The starting design was a 79-residue minibinder modelled against the Toprim domain of the recombination protein RecR from Orientia tsutsugamushi.

Target sequence: STIAVVESVADLWALERSKVFKGWYHVLGKTLSAVSGNDAVNSLKLPKLLNRIREYKVQEIILATNSTIDGQMTAFFVIDYLKDENLKISKLASGIP

Starting binder sequence: SIVAYLRIQLPLLRRMLERGSSESELHIFVTILLQVFRQAKGDKEHREEIERIKREARESVERYRREHGADKLNFDWDQ

Here is the predicted structure of the unmutated complex.
């Protein structure tokens, strides 16, 4: 099973409409630039993501944040949070319509 | 704020270096980080902290480069 990590609900719908991805979503709701610096882990709802990964024995995470500086750095932050899990972590190609 | 962003990035960089992330991932990360430092030049209020973070990031990357022969991790930190 696979989870795609997206920045917003709009990004979720864009992926749904493209029919490229068939799996579950984690919507971050914000990026690192919008976090006040005290609690990025909770602000990006990463404990909830980790719980889902463990509960549903997710095998793959696809990082589908935007190709902006903020999106790329947010993706690196998420990768670091999940570094101890036995997961395949991939980045979605930036050209997905 | 941009300084809050940089406060998160320094520990992340250190963890990536410590766990031996690929040279290609490290190169991408530091390339992007340098763009953030360039954008941060306008922040007069936090100038000293931004320069400290930059100095520490440089020291960490240069140490890693020397220790691992990671010759592609050679950046212009003065821009």
């Amino acid at each position: 099973s696979t989870i795609a990590v997206v920045e917003s609900v709009a990004d979720l719908w864009a992926l749904e409409r493209s029919k490229v991805f068939k799996g579950w979503y984690h919507v971050l709701g914000k990026t690192l630039s919008a976090v006040s610096g005290n609690d990025a882990v909770n602000s990006l709802k990463l404990p909830k993501l980790l719980n889902r990964i463990r509960e549903y024995k997710v095998q793959e995470i696809i990082l589908a944040t935007n190709s902006t500086i903020d999106g790329q750095m947010t993706a690196f932050f998420v990768i670091d949070y999940l570094k101890d899990e036995n997961l395949k972590i991939s980045k979605l190609a930036s050209g997905i319509p | 704020s941009i300084v809050a962003y940089l406060r998160i990035q320094l520990p992340l960089l250190r963890r990536m270096l410590e766990r031996g992330s690929s040279e290609s991932e490290l190169h991408i990360f530091v390339t992007i980080l340098l763009q953030v430092f360039r954008q941060a030049k306008g922040d007069k209020e936090h100038r000293e902290e931004i320069e400290r973070i930059k100095r520490e990031a440089r020291e960490s990357v240069e140490r890693y480069r020397r220790e691992h022969g990671a010759d592609k991790l050679n950046f212009d930190w003065d821009q």

The binder laid two helices across a largely helical face of the target. From the first, Tyr5, Ile8, Gln9, Leu12 and Met16 covered a surface built around the target's Leu32, Met73, Phe76 and Phe77. From the second, Ile28, Phe29, Ile32, Leu33 and Gln35 followed the target from Phe76 past Met73 to Ile69. At one end, the binder's Arg15 and the nearby loop residue Arg19 formed salt bridges with the target's Asp80. All structures, and all effects on binding, were computed rather than measured.

In the first step, Phe29→Trp was expected to weaken the complex greatly. Phe29, on the binder's second helix, had rested against the target's Met73 and Phe76, whereas the tryptophan variant could not be placed reliably. Sulfur and aromatic rings are good neighbours for either side chain, so the likelier difficulty was fitting the larger indole. Phenylalanine stayed.

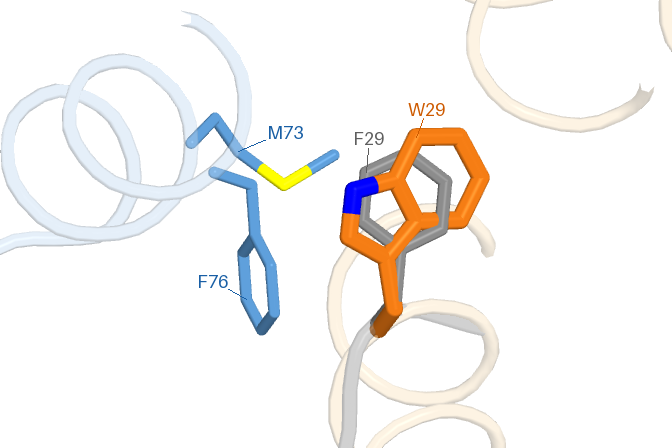
Phe29→Trp is laid onto the earlier design's pose, with the old side chain gray, the new one orange and the target's Met73 and Phe76 blue. Only one of the repeated predictions is pictured each time, with dashes for its possible hydrogen bonds; some don't hold up in repeat predictions, and the text doesn't count them.

The binder with Glu25→Tyr was a weaker predicted hit than the starting design. Glu25, also on the second helix, had only grazed the target's Phe76. A tyrosine could in principle pair with that ring, but no dependable arrangement of the complex emerged, leaving the loss unexplained.

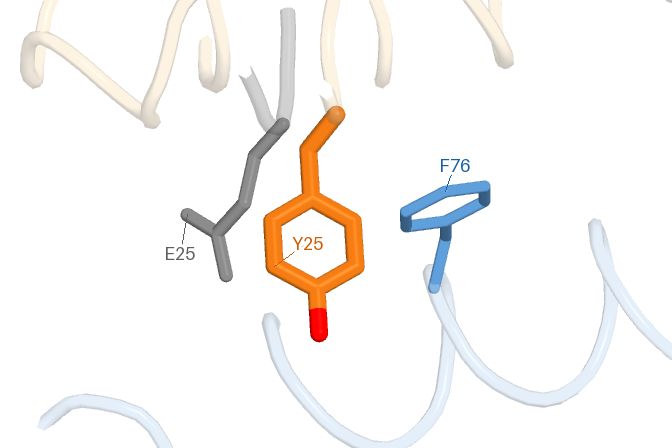
Glu25→Tyr is shown beside the target's Phe76.

Following Tyr5→Leu, the binder was predicted to bind more strongly. On the first helix, tyrosine had touched the target's Leu32, Ser33, Asp70 and Met73. Leucine kept just the nonpolar partners, Leu32 and Met73, while a backbone-to-backbone hydrogen bond appeared between the binder's Ser1 and the target's Ser33. The smaller side chain may have let the tip of the helix settle closer. This became the best design so far.

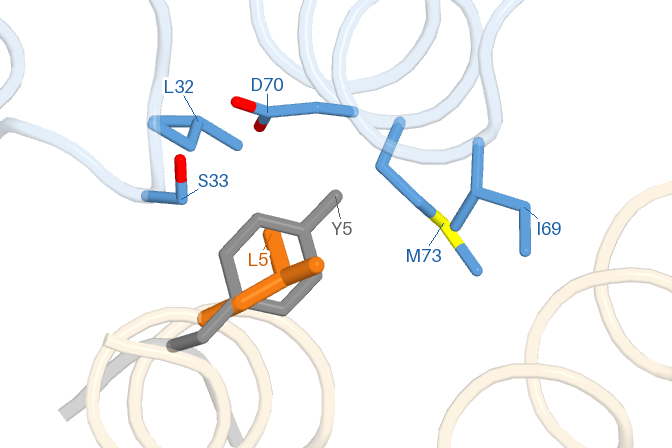
Tyr5→Leu is shown with the target's Leu32, Ser33, Asp70 and Met73.

The variant carrying Ala4→Tyr + Arg15→His was computed to be far looser than the best design so far. Ala4 had lain at the fringe of the interface near the target's Val35, and Arg15 had paired with the target's Asp80. The variant had no trustworthy pose. Histidine, shorter and mostly uncharged, would be a poor stand-in for arginine, but the added bulk at position 4 could also have hurt. Neither substitution was kept.

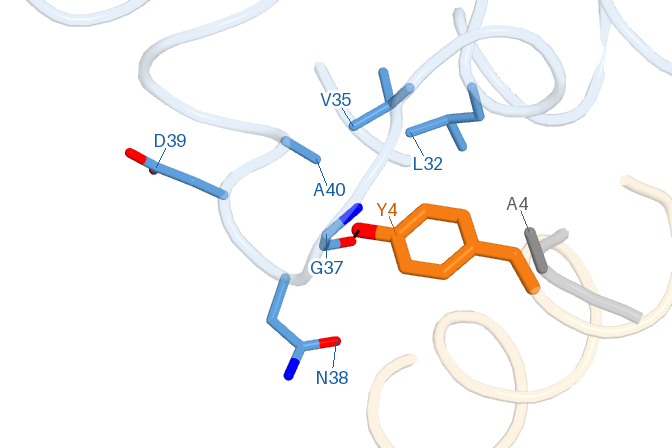
Ala4→Tyr is shown near the target's Leu32, Val35, Gly37 and Asn38.

Next, Leu12→Ala + Ile28→Ala was expected to weaken the complex severely. The binder's Leu12 had lain against the target's Phe76, Phe77 and Asp80, and Ile28 had met the same Phe76 from the other helix. With both cut back to methyl groups, the binder's placement became uncertain. Lost hydrophobic cover over the target's rings was a plausible cause, although the step could not divide the blame between the two positions.

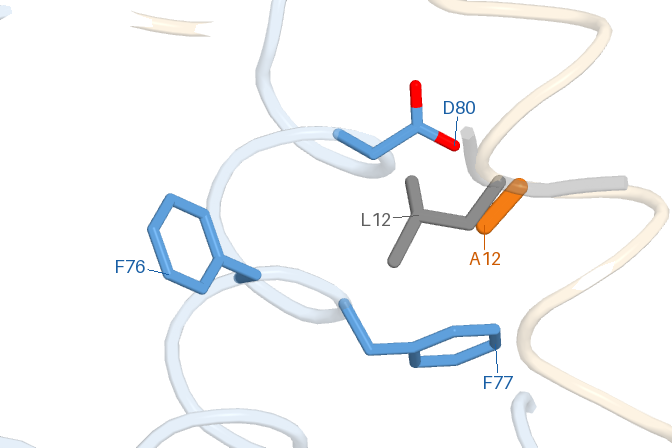
Leu12→Ala is shown with the target's Phe76, Phe77 and Asp80.

With Leu12→Asn alone, the binder was a much weaker predicted hit than the best design so far. No reliable pose remained to show new contacts. Asparagine is close to leucine in size, so the result pointed to polarity: an amide facing the target's Phe76 and Phe77 would give up hydrogen bonds to water and receive little in return.

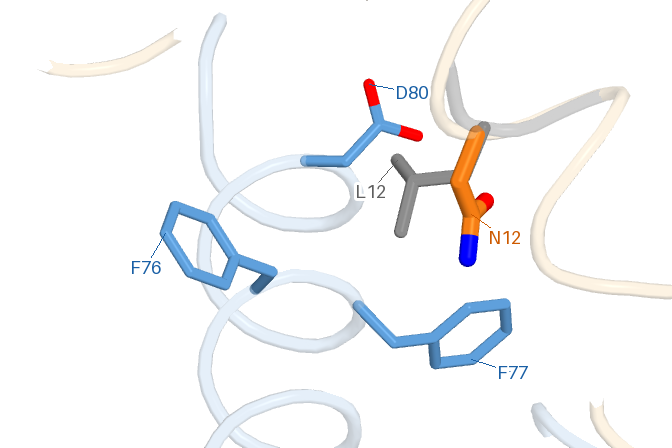
Leu12→Asn is laid onto the earlier design's pose beside the target's Phe76, Phe77 and Asp80.

Following Arg15→Tyr, the binder was modelled as binding far more weakly. Arginine had both leaned on the target's Asp80 and complemented its charge, and the tyrosine variant found no convincing position on the target. A neutral, rigid ring cannot form that salt bridge. Unlike the earlier paired substitution, this one showed that changing position 15 was enough to cause a large predicted loss.

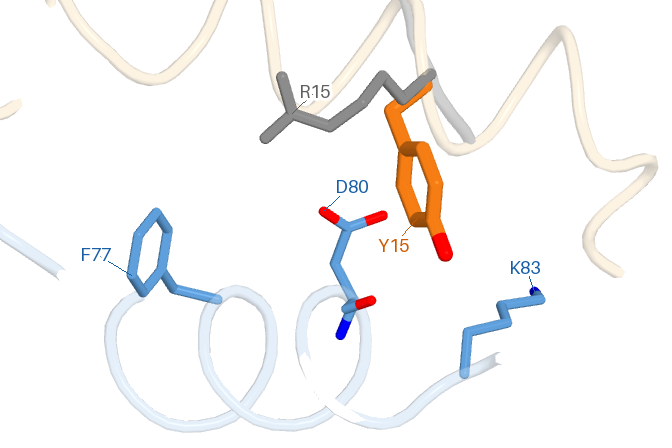
Arg15→Tyr is laid onto the earlier design's pose near the target's Phe77, Asp80 and Lys83.

The Leu5→Ser variant was computed to be about on par with the best design so far. Leucine had rested on the target's Leu32 and Met73, while serine only brushed the target's Leu32 and Ser33. Giving up that packing cost little, which suggested that leucine's earlier advantage had not come mainly from its own hydrophobic contacts. Leucine was retained.

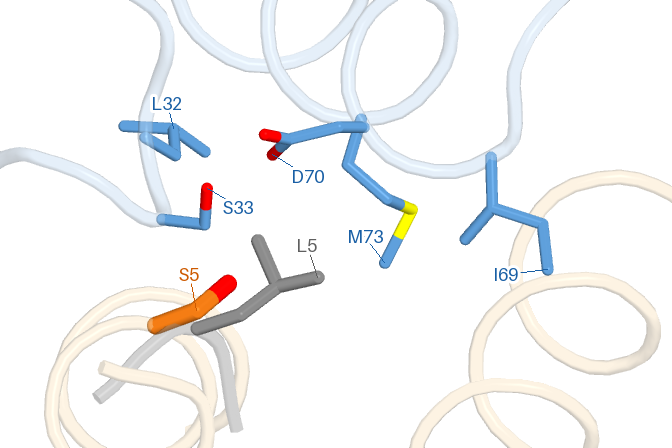
Leu5→Ser is shown with the target's Leu32, Ser33 and Met73.

Arg15→Gly was expected to weaken the complex sharply. Glycine made no lasting contact with the target, so the salt bridge to its Asp80 vanished, and the binder's Leu33 also came away from the target's Met73. Glycine can destabilize a helix as well. Still, with both a large and a minimal replacement faring badly, the missing charge pair was the simplest shared explanation.

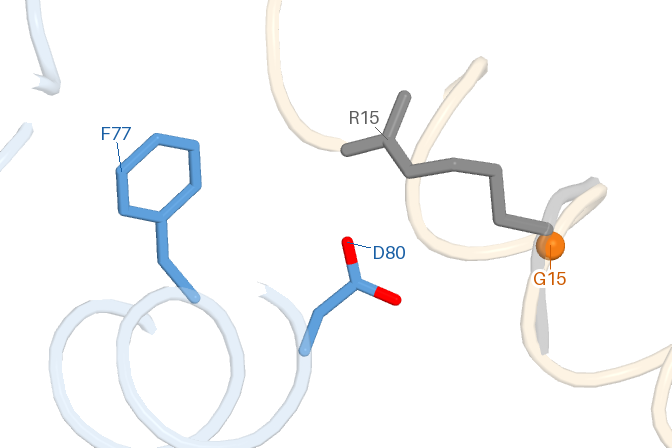
Arg15→Gly is shown with the target's Phe77 and Asp80.

The binder with Ser21→Trp was a stronger predicted hit than the best design so far. From the loop between the helices, serine had scarcely reached the target's Lys83. Tryptophan spread over the target's Phe76, Ile79, Asp80 and Lys83, and its broad ring probably helped by extending the covered hydrophobic surface, which can include the carbon chain of a lysine.

Other contacts shifted too. The binder's Ile8 reached the target's Val35, and its Arg19 exchanged contact with the target's Lys83 for a hydrogen bond to the backbone of Asp80. The binder's Leu5 and Leu33 left the target's Met73. Trp21 was carried forward alongside Leu5.

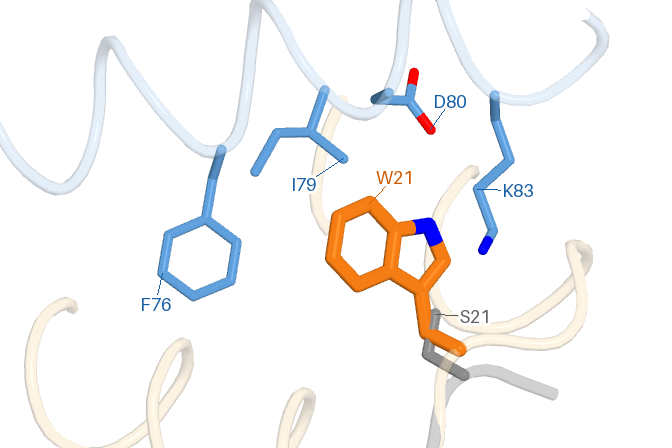
Ser21→Trp is shown with the target's Phe76, Ile79, Asp80 and Lys83.

The Ala4→Trp + Ile8→Met variant was modelled as far looser than this new best design. Where alanine had only skimmed the surface, tryptophan lay against the target's Val35, Gly37 and Asn38, and the binder's Leu33 regained the target's Met73. However, methionine kept only Phe77 of the target residues that Ile8 had touched, losing Leu32 and Val35. Added contact at the rim may have been a poor trade for the branched isoleucine's fit, though neither substitution was tested alone.

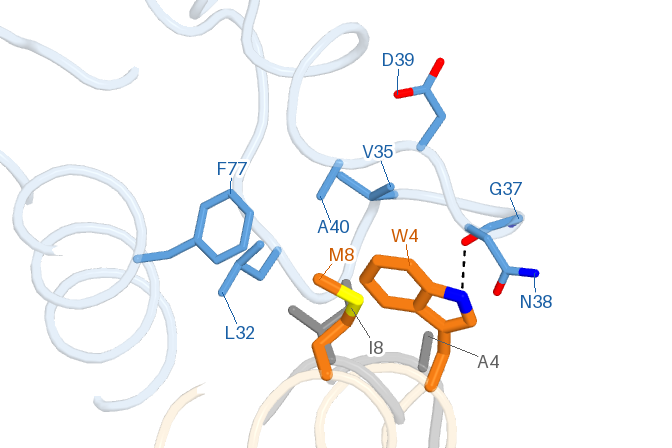
Ala4→Trp + Ile8→Met is shown with the target's Leu32, Val35, Gly37, Asn38 and Phe77.

Leu12→Asp was expected to weaken the complex drastically. The variant could not be positioned with any certainty. In leucine's place, a carboxylate would be buried against the target's Phe76 and Phe77 and sit close to the like charge of its Asp80. Both effects would be unfavorable, and the first echoed the asparagine result.

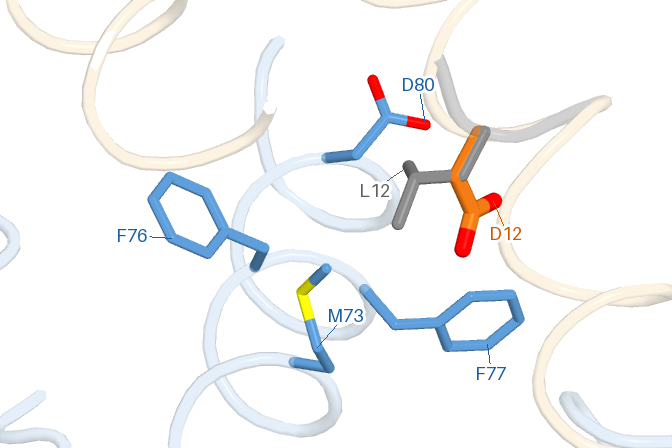
Leu12→Asp is laid onto the earlier design's pose beside the target's Phe76, Phe77 and Asp80.

The binder with Val36→Trp was a far weaker predicted hit than the best design so far. Val36, on the second helix, had made only glancing contact with the target's Ile69, and the variant yielded no credible pose. The indole may simply have lacked room, since a light contact does not guarantee empty space around a side chain.

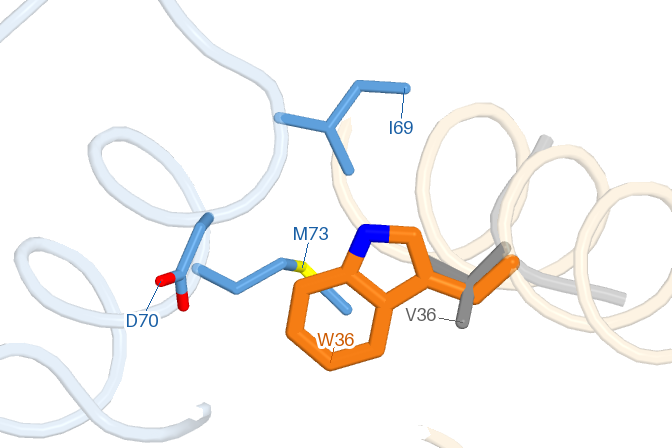
Val36→Trp is shown near the target's Ile69, Asp70 and Met73.

Following Leu5→Tyr + Ile32→Leu, the binder was predicted to bind more strongly. Leu5 had by then been touching the target's Leu32 and Ser33. The restored tyrosine kept these, reached the target's Asp70 and Met73, and formed a hydrogen bond with Asp70 that the starting design had lacked. At binder position 32, leucine met the same target residues as isoleucine: Ile69, Gln72 and Met73. Elsewhere, the binder's Leu33 returned to the target's Met73, and its Ser1 lost the backbone bond to the target's Ser33.

Because removing tyrosine had helped earlier, its value may have depended on its surroundings, which now included Trp21 and a differently branched residue 32. Alternatively, the new leucine may have supplied the gain. Both substitutions were carried forward.

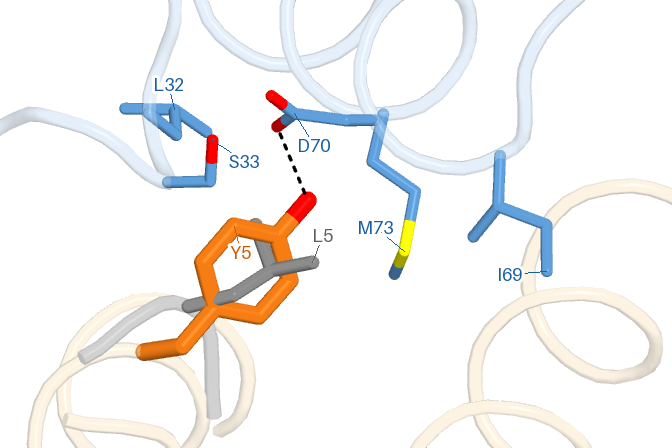
Leu5→Tyr is shown with the target's Leu32, Ser33, Asp70 and Met73.

The Leu12→Tyr variant was computed to be much looser than the best design so far. Tyrosine kept leucine's target partners and added hydrogen bonds to the backbone of Phe76 and Phe77, while the binder's Trp21 gained one to the target's Asp80. Yet the binder's Ile8 lost its hold on the target's Leu32 and Phe77. The longer side chain may have propped the first helix away from the surface, at a cost the hydrogen bonds could not repay.

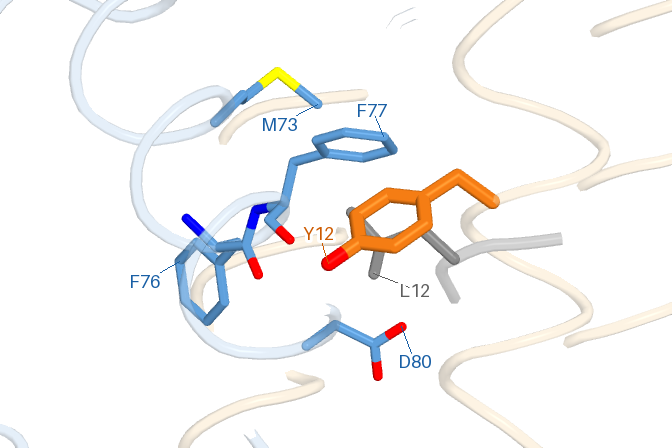
Leu12→Tyr is shown with the target's Met73, Phe76, Phe77 and Asp80.

Tyr5→Ile + Arg19→Ala was expected to weaken the complex greatly. Isoleucine kept the target's Leu32 and Ser33 but lost Met73 and the hydrogen bond to Asp70. Alanine removed the salt bridges that Arg19 had by then made with the target's Asp80 and Asp84, and the nearby binder residue Trp21 slipped off Asp80 and Lys83. New contacts from the binder's Ser1 and Gln9 did not compensate. Since position 5 had tolerated leucine and serine, the lost arginine was the likelier cause, but it was not isolated.

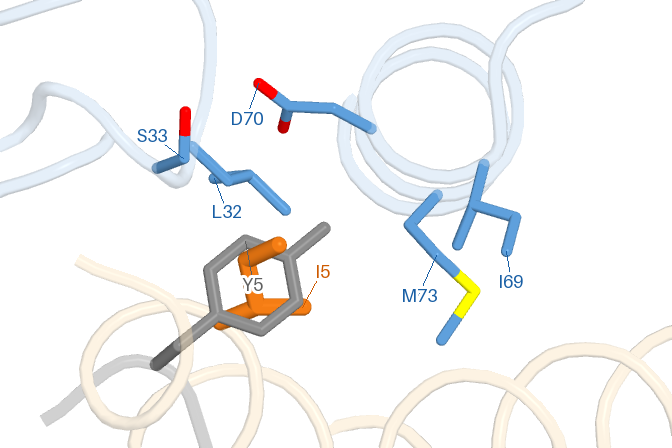
Tyr5→Ile is shown with the target's Leu32, Ser33, Asp70 and Met73.

The binder with Phe29→Leu was a much weaker predicted hit than the best design so far. Leucine still touched the target's Met73 and Phe76, and the binder's Leu32 now reached Phe76 too, but its Trp21 lost the target's Phe76 and Asp80. Together with the tryptophan result at position 29, this suggested that the phenyl ring's particular size and shape supported the surrounding packing. Phenylalanine stayed.

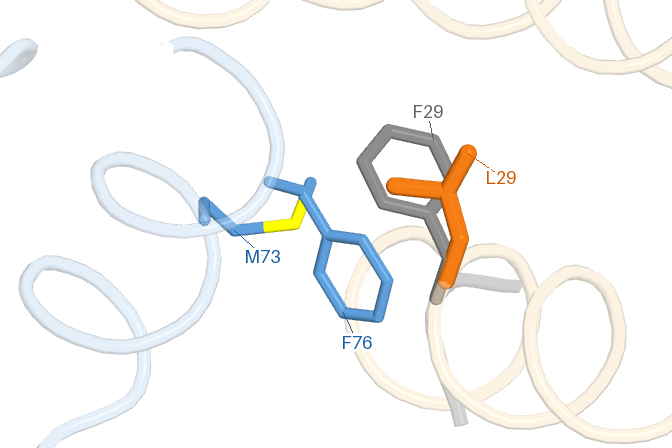
Phe29→Leu is shown with the target's Met73 and Phe76.

The best design overall carried Ser21→Trp + Ile32→Leu, with position 5 back at its original tyrosine. It was predicted to bind far better than the starting design, and its interface was modelled with confidence.

Final binder sequence: SIVAYLRIQLPLLRRMLERGWSESELHIFVTLLLQVFRQAKGDKEHREEIERIKREARESVERYRREHGADKLNFDWDQ

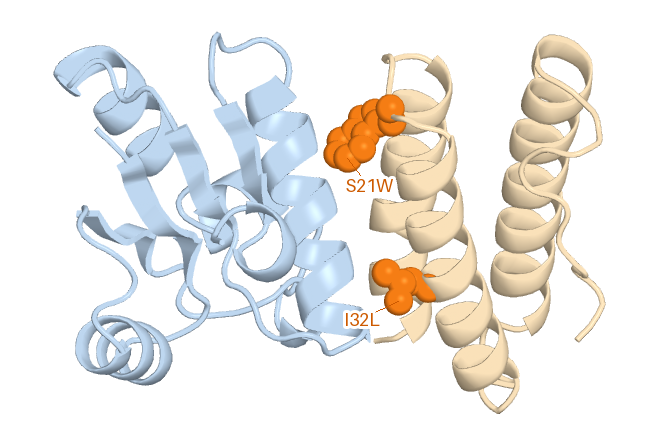
The final complex is shown with the target pale blue, the binder pale orange and the side chains that differ from the start as orange spheres.

The predictions favored a binder that covered the target's Met73, Phe76 and Phe77 with closely fitted nonpolar side chains. The clearest cases were leucine at binder position 12 and phenylalanine at 29, while the evidence for isoleucine at 8 and 28 and leucine at 32 came only from paired substitutions. Beside that core, they favored arginine at 15, and probably at 19, facing the target's acidic Asp80 and Asp84 region, and a loop tryptophan at 21 reaching its Phe76, Ile79 and Lys83. Position 5 was more forgiving, with tyrosine offering a hydrogen bond to the target's Asp70 in the final setting.

The predictions disfavored polar, charged or oversized residues at binder position 12, a larger or smaller side chain at 29, and any tested loss of the arginines. Aromatics at 25 and 36 also fared poorly, as did the pairs that placed one at 4, so a lightly touching residue was not in itself an opening for more bulk.